# Substitutions in a minibinder against an Enterobacteriaceae diguanylate cyclase

The target was a diguanylate cyclase from Enterobacteriaceae.

Target sequence: MHRWTFLQKGTMGINRKDIDKLFTGRTVISSIYMDDITQENVMSFLTPVYLAGTLKGIVMVDVNQDNLKNIFYTQDRPLVWRYLNVTLKDMDSGKEILINQSKK

Starting binder: MDEDEITIEILIDKDKLEIILNFFADDSEEMKKIVEEIALDIVEGFVKKFGEKGVKVIPFIYFFFSKKKDKNLDEYELKKYYYDGSSFNLEED

Folding the sequences together gives this model.
Amino acid sequence: MHRWTFLQKGTMGINRKDIDKLFTGRTVISSIYMDDITQENVMSFLTPVYLAGTLKGIVMVDVNQDNLKNIFYTQDRPLVWRYLNVTLKDMDSGKEILINQSKK
Amino acid sequence: MDEDEITIEILIDKDKLEIILNFFADDSEEMKKIVEEIALDIVEGFVKKFGEKGVKVIPFIYFFFSKKKDKNLDEYELKKYYYDGSSFNLEED
């Protein structure tokens, strides 16, 4: 399992219990953590990928402030964002990502 | 309309792999319609984006409509929605 060593280092806000769930075929959501490369707080979604019953890899999707805004926009509604306070909160850590603050 | 703010809390329960969307707004008919439209757009975006990545997340949507003030949750009207894999369903209990 040498190709999974990066998960075991614990630098991505996942713990041993999360790693065990991941290798049983379950999706795992990380705590909010500081990404060393981009220098922003992110939350990661990790899902194992199987081909013909064989584990081929782990899909990891990082979510930051910009990504969260893009998820929420299905239409161009810039005036609505002036009235929205939007926060993502990790219930386990209590850490938050501020997505938008209203400007009135 | 100018001083009406909407607060959205997005809570993630990592153990159940559930997302809870809490919406807080004034208890006016105009604001309720705006909030419900925004909520449905947000839920659709979550399901679509994460479904494309093979991650299935079933969000729960709670609306808390206050009569003007930061009140106890007992004073809020609660509506609960969930996505069943094909459509949004209003749950009434």
């Amino acid at each position: 399992m040498h190709r999974w060593t990066f998960l075991q280092k614990g630098t991505m806000g996942i713990n041993r219990k999360d790693i065990d769930k991941l290798f049983t075929g379950r999706t795992v959501i990380s705590s909010i953590y500081m990404d060393d490369i981009t220098q922003e707080n992110v939350m990661s979604f990790l899902t194992p990928v199987y081909l013909a019953g064989t584990l081929k890899g782990i899909v990891m999707v990082d979510v930051n402030q910009d990504n969260l805004k893009n998820i929420f926009y299905t239409q161009d509604r810039p005036l609505v964002w002036r009235y929205l306070n939007v926060t993502l909160k990790d219930m386990d850590s209590g850490k938050e990502i501020l997505i938008n603050q209203s400007k009135k | 309309m100018d001083e009406d703010e909407i607060t959205i809390e997005i809570l993630i329960d990592k153990d159940k792999l559930e997302i809870i969307l809490n919406f807080f707004a004034d208890d006016s008919e105009e604001m309720k319609k705006i909030v419900e439209e925004i909520a449905l757009d947000i839920v659709e975006g979550f399901v679509k984006k994460f479904g494309e990545k093979g991650v299935k997340v079933i969000p729960f949507i709670y609306f808390f409509f206050s009569k003007k003030k930061d009140k106890n949750l007992d004073e809020y009207e609660l509506k609960k929605y969930y996505y069943d894999g094909s459509s949004f369903n209003l749950e009434e209990d």

Nothing here was measured experimentally; all structures and binding effects are computational predictions.

## Variant 1: M1S/E9S

Binder M1, in a loop, had no steady target contact, and E9, on the first strand, grazed target T87. Carrying M1S/E9S, the predicted complex appeared far less stable than the starting one. No reliable pose emerged, which such marginal original contacts did not explain.

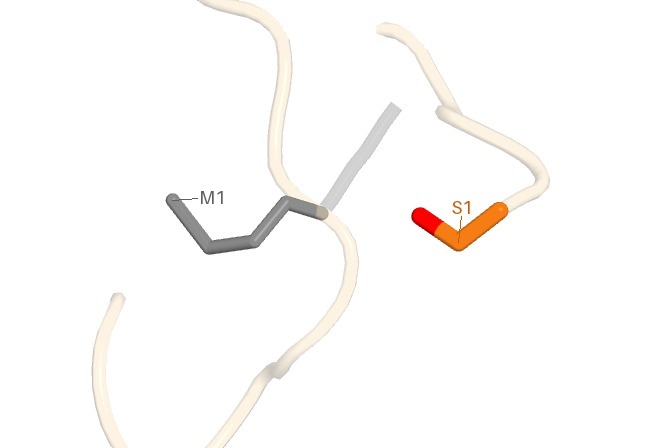
M1S laid onto the earlier pose, with the old side chain gray, the new one orange and no target residue (otherwise blue) near enough to draw. Each close-up shows one of several predicted models, with close polar atoms joined by dashes; the text follows the consensus of the predictions, so the two can differ.

## Variant 2: E9D/K14S

Binder E9 brushed target T87, while binder loop residue K14 rested against target I29 and S30. Set against the starting design, E9D/K14S had far inferior predicted binding. It could not be placed confidently. Lost lysine packing or aspartate's low strand propensity may have contributed.

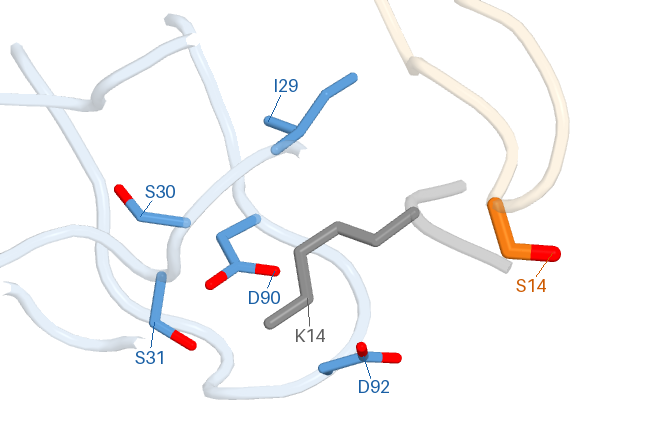
K14S laid onto the earlier pose, near target I29, S30, S31, D90 and D92.

## Variant 3: I10T/I38T

Binder I10 paired its backbone with target T87 and K89 and packed against target F72, V86 and L88. On the binder's first helix, I38 touched target V80 and L84. I10T/I38T was predicted to be strongly unfavorable for binding. No convincing pose remained, probably because smaller, polar threonine suited these hydrophobic surfaces poorly.

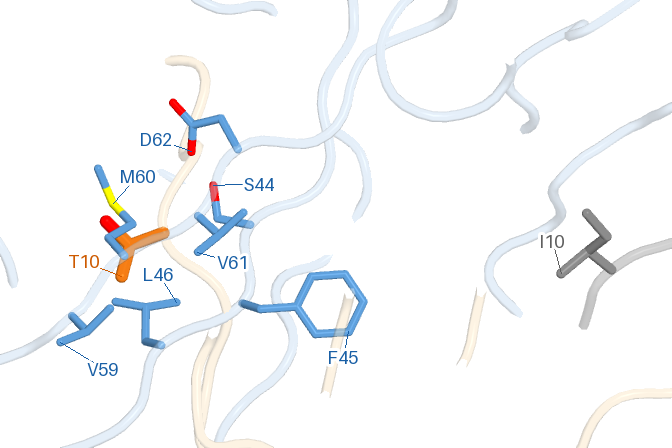
I10T laid onto the earlier pose, with target residues including F45, L46, V59 and V61.

## Variant 4: I12V/I42M

Binder strand residue I12 touched target M43 and L88 and made backbone hydrogen bonds with target K89 and M91. Binder helix residue I42 lay against target F72. Were the binder to take on I12V/I42M, the prediction ran, binding would improve, so this became the incumbent, the best design so far.

V12 kept the backbone bonds and touched target I29 and M43, while M42 stayed on target F72. Binder K14 gained a salt bridge to target D90, and binder V55 left target T27. A smaller strand residue and a flexible methionine may have fitted better together.

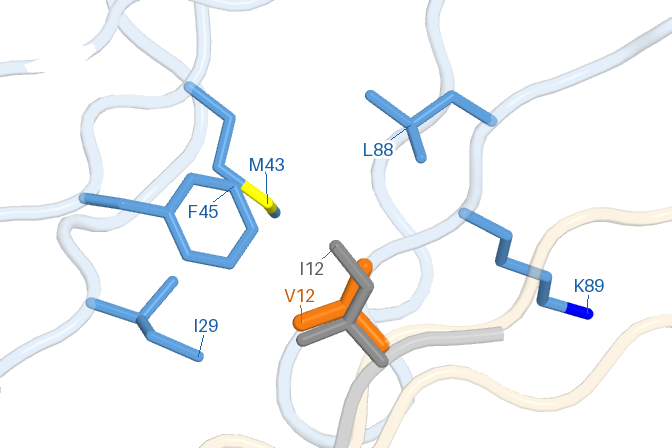
I12V with target I29, M43, F45, L88 and K89.

## Variant 5: M42E/F46W

Binder helix residues M42 and F46 both touched target F72, and F46 also reached target L68. With M42E/F46W, the modelled complex appeared far less stable than the incumbent's. Its pose was uncertain. Burying a carboxylate beside an aromatic ring, crowding the site with tryptophan, or both could have been responsible.

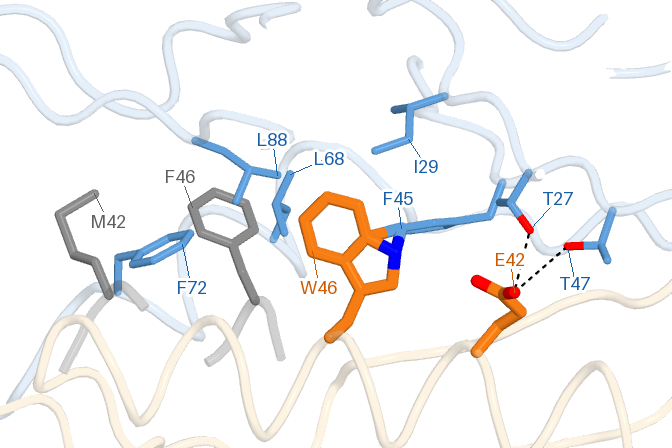
M42E/F46W with target residues including F45, L68, F72 and L88.

## Variant 6: T7L/I8V

On the binder's first strand, T7 touched target N85. Its neighbour I8 packed against target L84 and V86 and paired its backbone with target N85 and T87. Compared with the incumbent, T7L/I8V showed superior predicted binding and was carried forward.

L7 still touched target N85, and V8 kept the backbone pairing and target V86 but gave up L84. Binder E5 stopped packing against target S102. With no contacts gained, the cause was unclear, though a subtly better strand fit was possible.

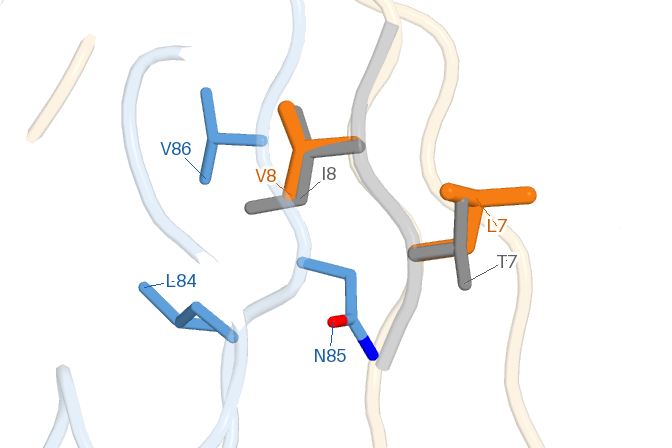
T7L/I8V with target L84, N85 and V86.

## Variant 7: I10T/K53N

Binder I10 now lay against target V86 and L88, and binder helix residue K53 against target V61. I10T/K53N was computed to be highly unfavorable for binding. No dependable pose was found. Both variants containing I10T had now fared badly, suggesting a need for a hydrophobic side chain there, although neither isolated it.

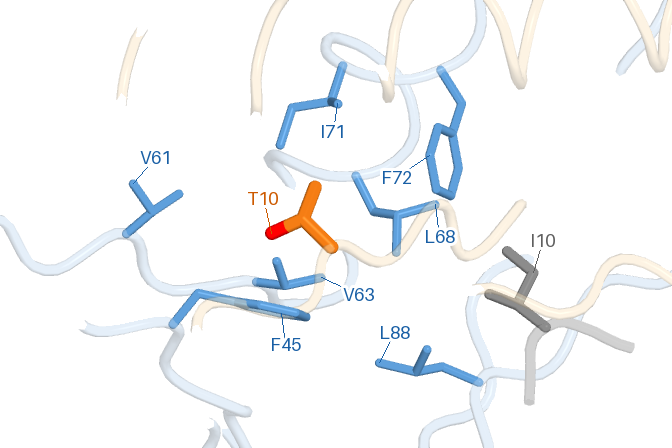
I10T laid onto the earlier pose, with target residues including F45, L68, F72 and L88.

## Variant 8: D4E/G54A

In the binder's loops, D4 leaned on target Y83, and G54 skimmed target T27 and T47. Adopting D4E/G54A would, by prediction, bring a large loss of binding. The binder had no well-defined placement. Glycine just after the helix may have allowed a turn that alanine strained, but the longer acid could also have mattered.

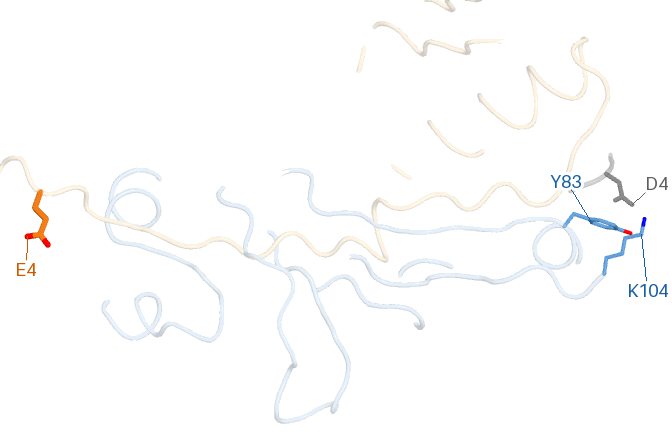
D4E laid onto the earlier pose, beside target Y83 and K104.

## Variant 9: D13G/K53Q

Binder D13, ending the first strand, only just reached target M91, while binder K53 contacted target V61. Carrying D13G/K53Q, the computed complex looked much less stable than the incumbent's.

G13 grazed target I29, M91 and D92, and Q53 scarcely reached target V61. Contacts appeared elsewhere, including binder I20 with target M91, so the contacts did not readily explain the loss. Glycine may have loosened the strand.

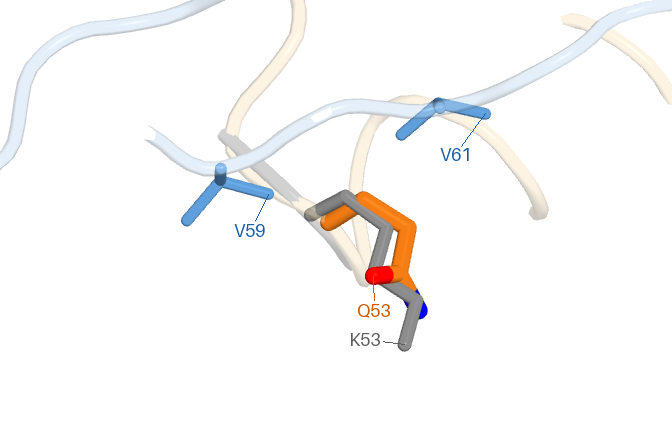
K53Q with target V59 and V61.

## Variant 10: E5D/K14Q

Binder loop residue E5 hydrogen-bonded to target S102, and binder K14 here touched target I29 and D92. Against the incumbent, the predicted binding of E5D/K14Q was greatly inferior. No trustworthy pose resulted. Aspartate may have been too short for the hydrogen bond, or a positive charge may have been missed near the target's acidic residues.

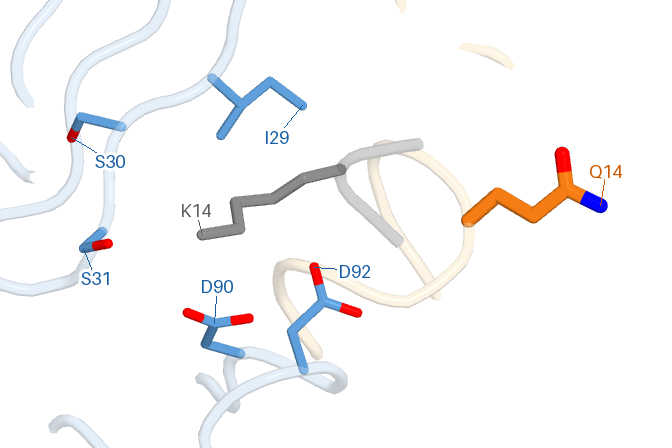
K14Q laid onto the earlier pose, near target I29, S30, S31, D90 and D92.

## Variant 11: K49F/K53N

On the binder helix, K49 touched target I71, and K53 touched target V61. K49F/K53N was predicted to be favorable for binding and became the incumbent.

F49 reached across target F45, V63 and I71, and N53 settled against target F45. Binder D15 gained a salt bridge to target K21, while binder V12 lost target M43. The aromatic ring plausibly covered this hydrophobic patch better than lysine had, although the two substitutions were not separated. The presence of K53N here also pointed further toward I10T as the problem in variant 7.

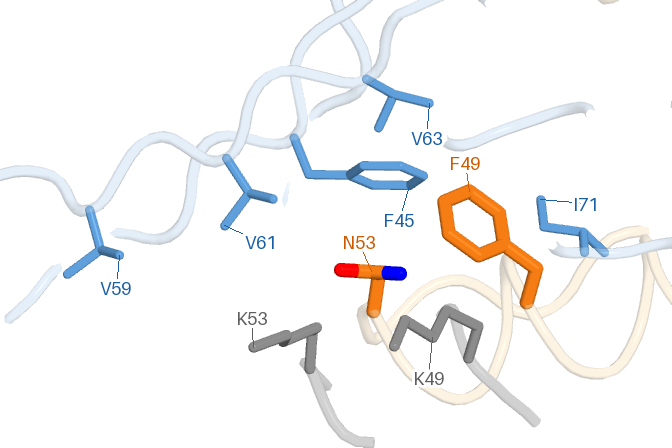
K49F/K53N with target F45, V59, V61, V63 and I71.

## Variant 12: V55I/D93N

Binder loop residue V55 nestled against target T27, I29 and F45, whereas the binder's terminal D93 made no lasting contact. Were the binder to carry V55I/D93N, the expected result would be a large loss of binding.

The pose shifted, I55 had no steady partner, and binder V12, D13 and K14 lost packing against target L88, M91 and S30, respectively. The site may have lacked room for isoleucine's extra carbon.

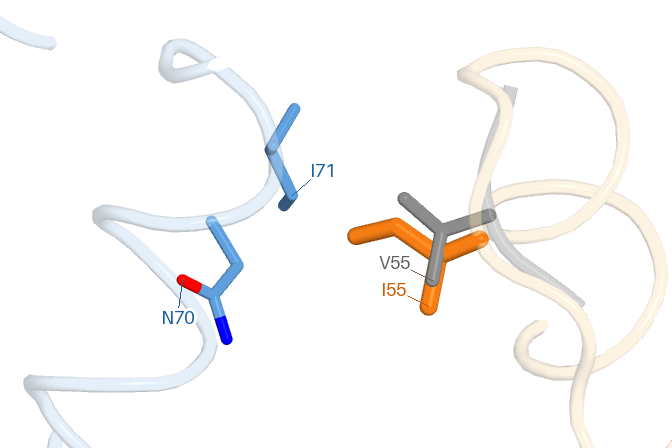
V55I with target N70 and I71, the old binder laid onto the new pose.

## Variant 13: D15F/D41Q

Binder loop residue D15 formed salt bridges with target K17 and K21 but also sat near the like charges of target D18 and D92. Binder helix residue D41 paired with target R77. With D15F/D41Q, the predicted complex appeared less stable than the incumbent's.

In a shifted pose, F15 contacted target I29, I32, M43, L88 and D90, while Q41 only brushed target T74 and D76. The salt bridges were gone, and binder D4, E5 and I6 lost contacts with target Y83 or S102. The new packing apparently did not repay those losses.

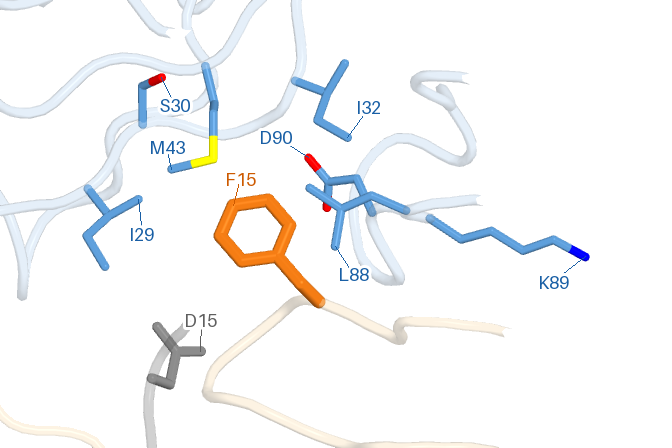
D15F with target residues including I29, I32, M43 and L88, the old binder laid onto the new pose.

## Variant 14: E9Y/F49H

Binder E9 lightly touched target T87, and binder F49 covered target F45, V63 and I71. Set against the incumbent, E9Y/F49H was inferior in computed binding.

Y9 packed against target T87, but H49 retained only target I71, and binder K14 lost a salt bridge to target D18. The more polar histidine probably covered the hydrophobic patch less well, much like the original lysine.

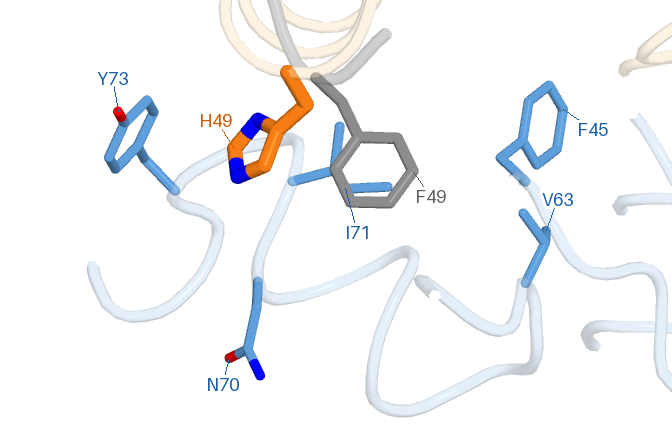
F49H with target F45, V63, N70, I71 and Y73.

## Variant 15: G45K/F46L

In the binder helix, G45 hardly reached target I71, and F46 contacted target F72 and L88. G45K/F46L was predicted to be roughly neutral for binding, and the incumbent stayed.

K45 lay along target I71 and F72, while L46 kept target F72 but not L88. Packing gained at one position may have offset packing lost at the other.

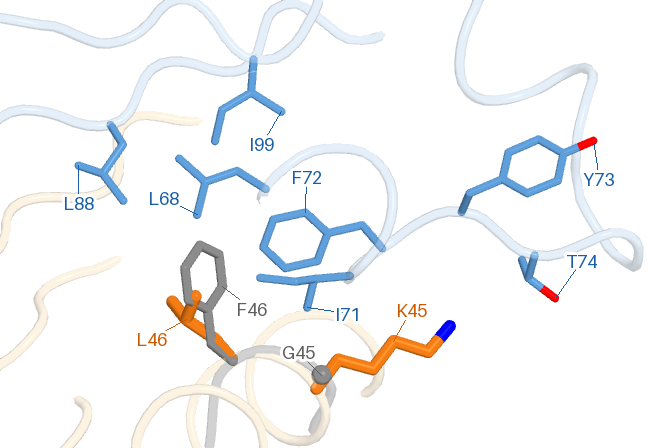
G45K/F46L with target residues including L68, I71, F72 and L88.

## Variant 16: L17I/D41E

Binder L17, on the second strand, grazed target I29, and binder D41 formed its salt bridge with target R77. Taking on L17I/D41E would, as modelled, mean a large loss of binding.

E41 kept the salt bridge, and I17 had no steady contact. Binder D13 lost target M91, and binder D15 lost its bridge to target K21, though it also escaped the like charge of target D92. A disturbed loop was possible, but the contacts did not fully explain so large a drop.

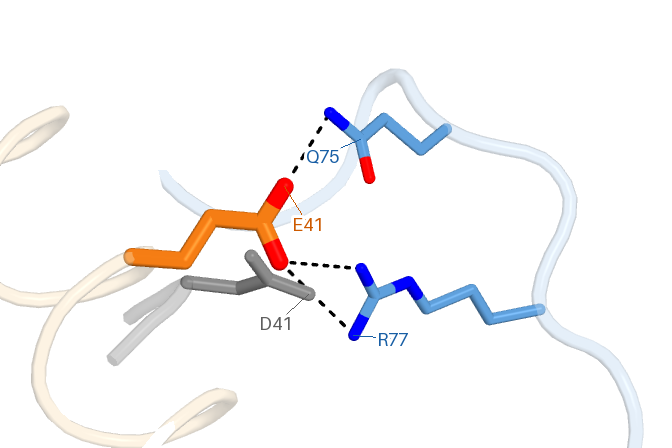
D41E with target Q75 and R77.

## The final design and what the predictions favored

The best design was variant 11, carrying T7L/I8V/I12V/I42M/K49F/K53N. It had a confidently modelled interface and far better predicted binding than the start.

Final binder: MDEDEILVEILVDKDKLEIILNFFADDSEEMKKIVEEIALDMVEGFVKFFGENGVKVIPFIYFFFSKKKDKNLDEYELKKYYYDGSSFNLEED

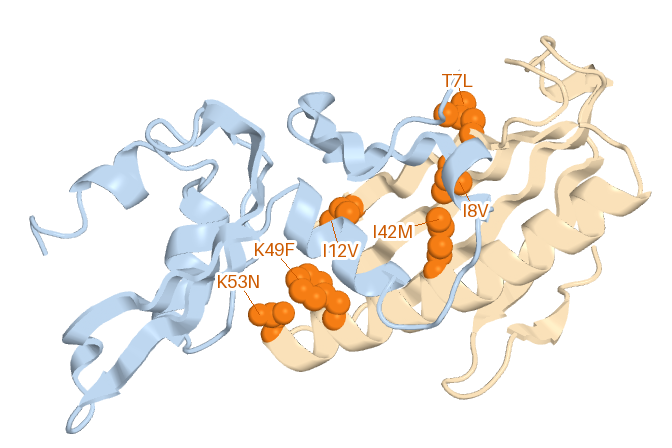
The final complex, with the target pale blue, the binder pale orange and side chains that differ from the start as orange spheres.

The predictions favored a binder strand whose positions 6, 8, 10 and 12 paired with the target backbone from Y83 to M91. Branched hydrophobic side chains suited it: isoleucine at 6 and 10 and valine at 8 and 12, alongside leucine at 7.

The binder helix supplied a second hydrophobic surface, with I38 on target V80, M42 and F46 around target F72, and F49 and F50 around target F45. Binder N53 and V55 completed that patch. At the edges, the preferred design kept binder E5 hydrogen-bonded to target S102, and salt bridges from binder K14 to target D18, binder D15 to target K17 and K21, and binder D41 to target R77.

Because substitutions came in pairs, the cautions are tentative. The predictions argued against polar residues at binder positions 10, 38, 42 and 49, extra bulk at 46, 54 and 55, and replacing the charged edge residues, even with ones of the same charge.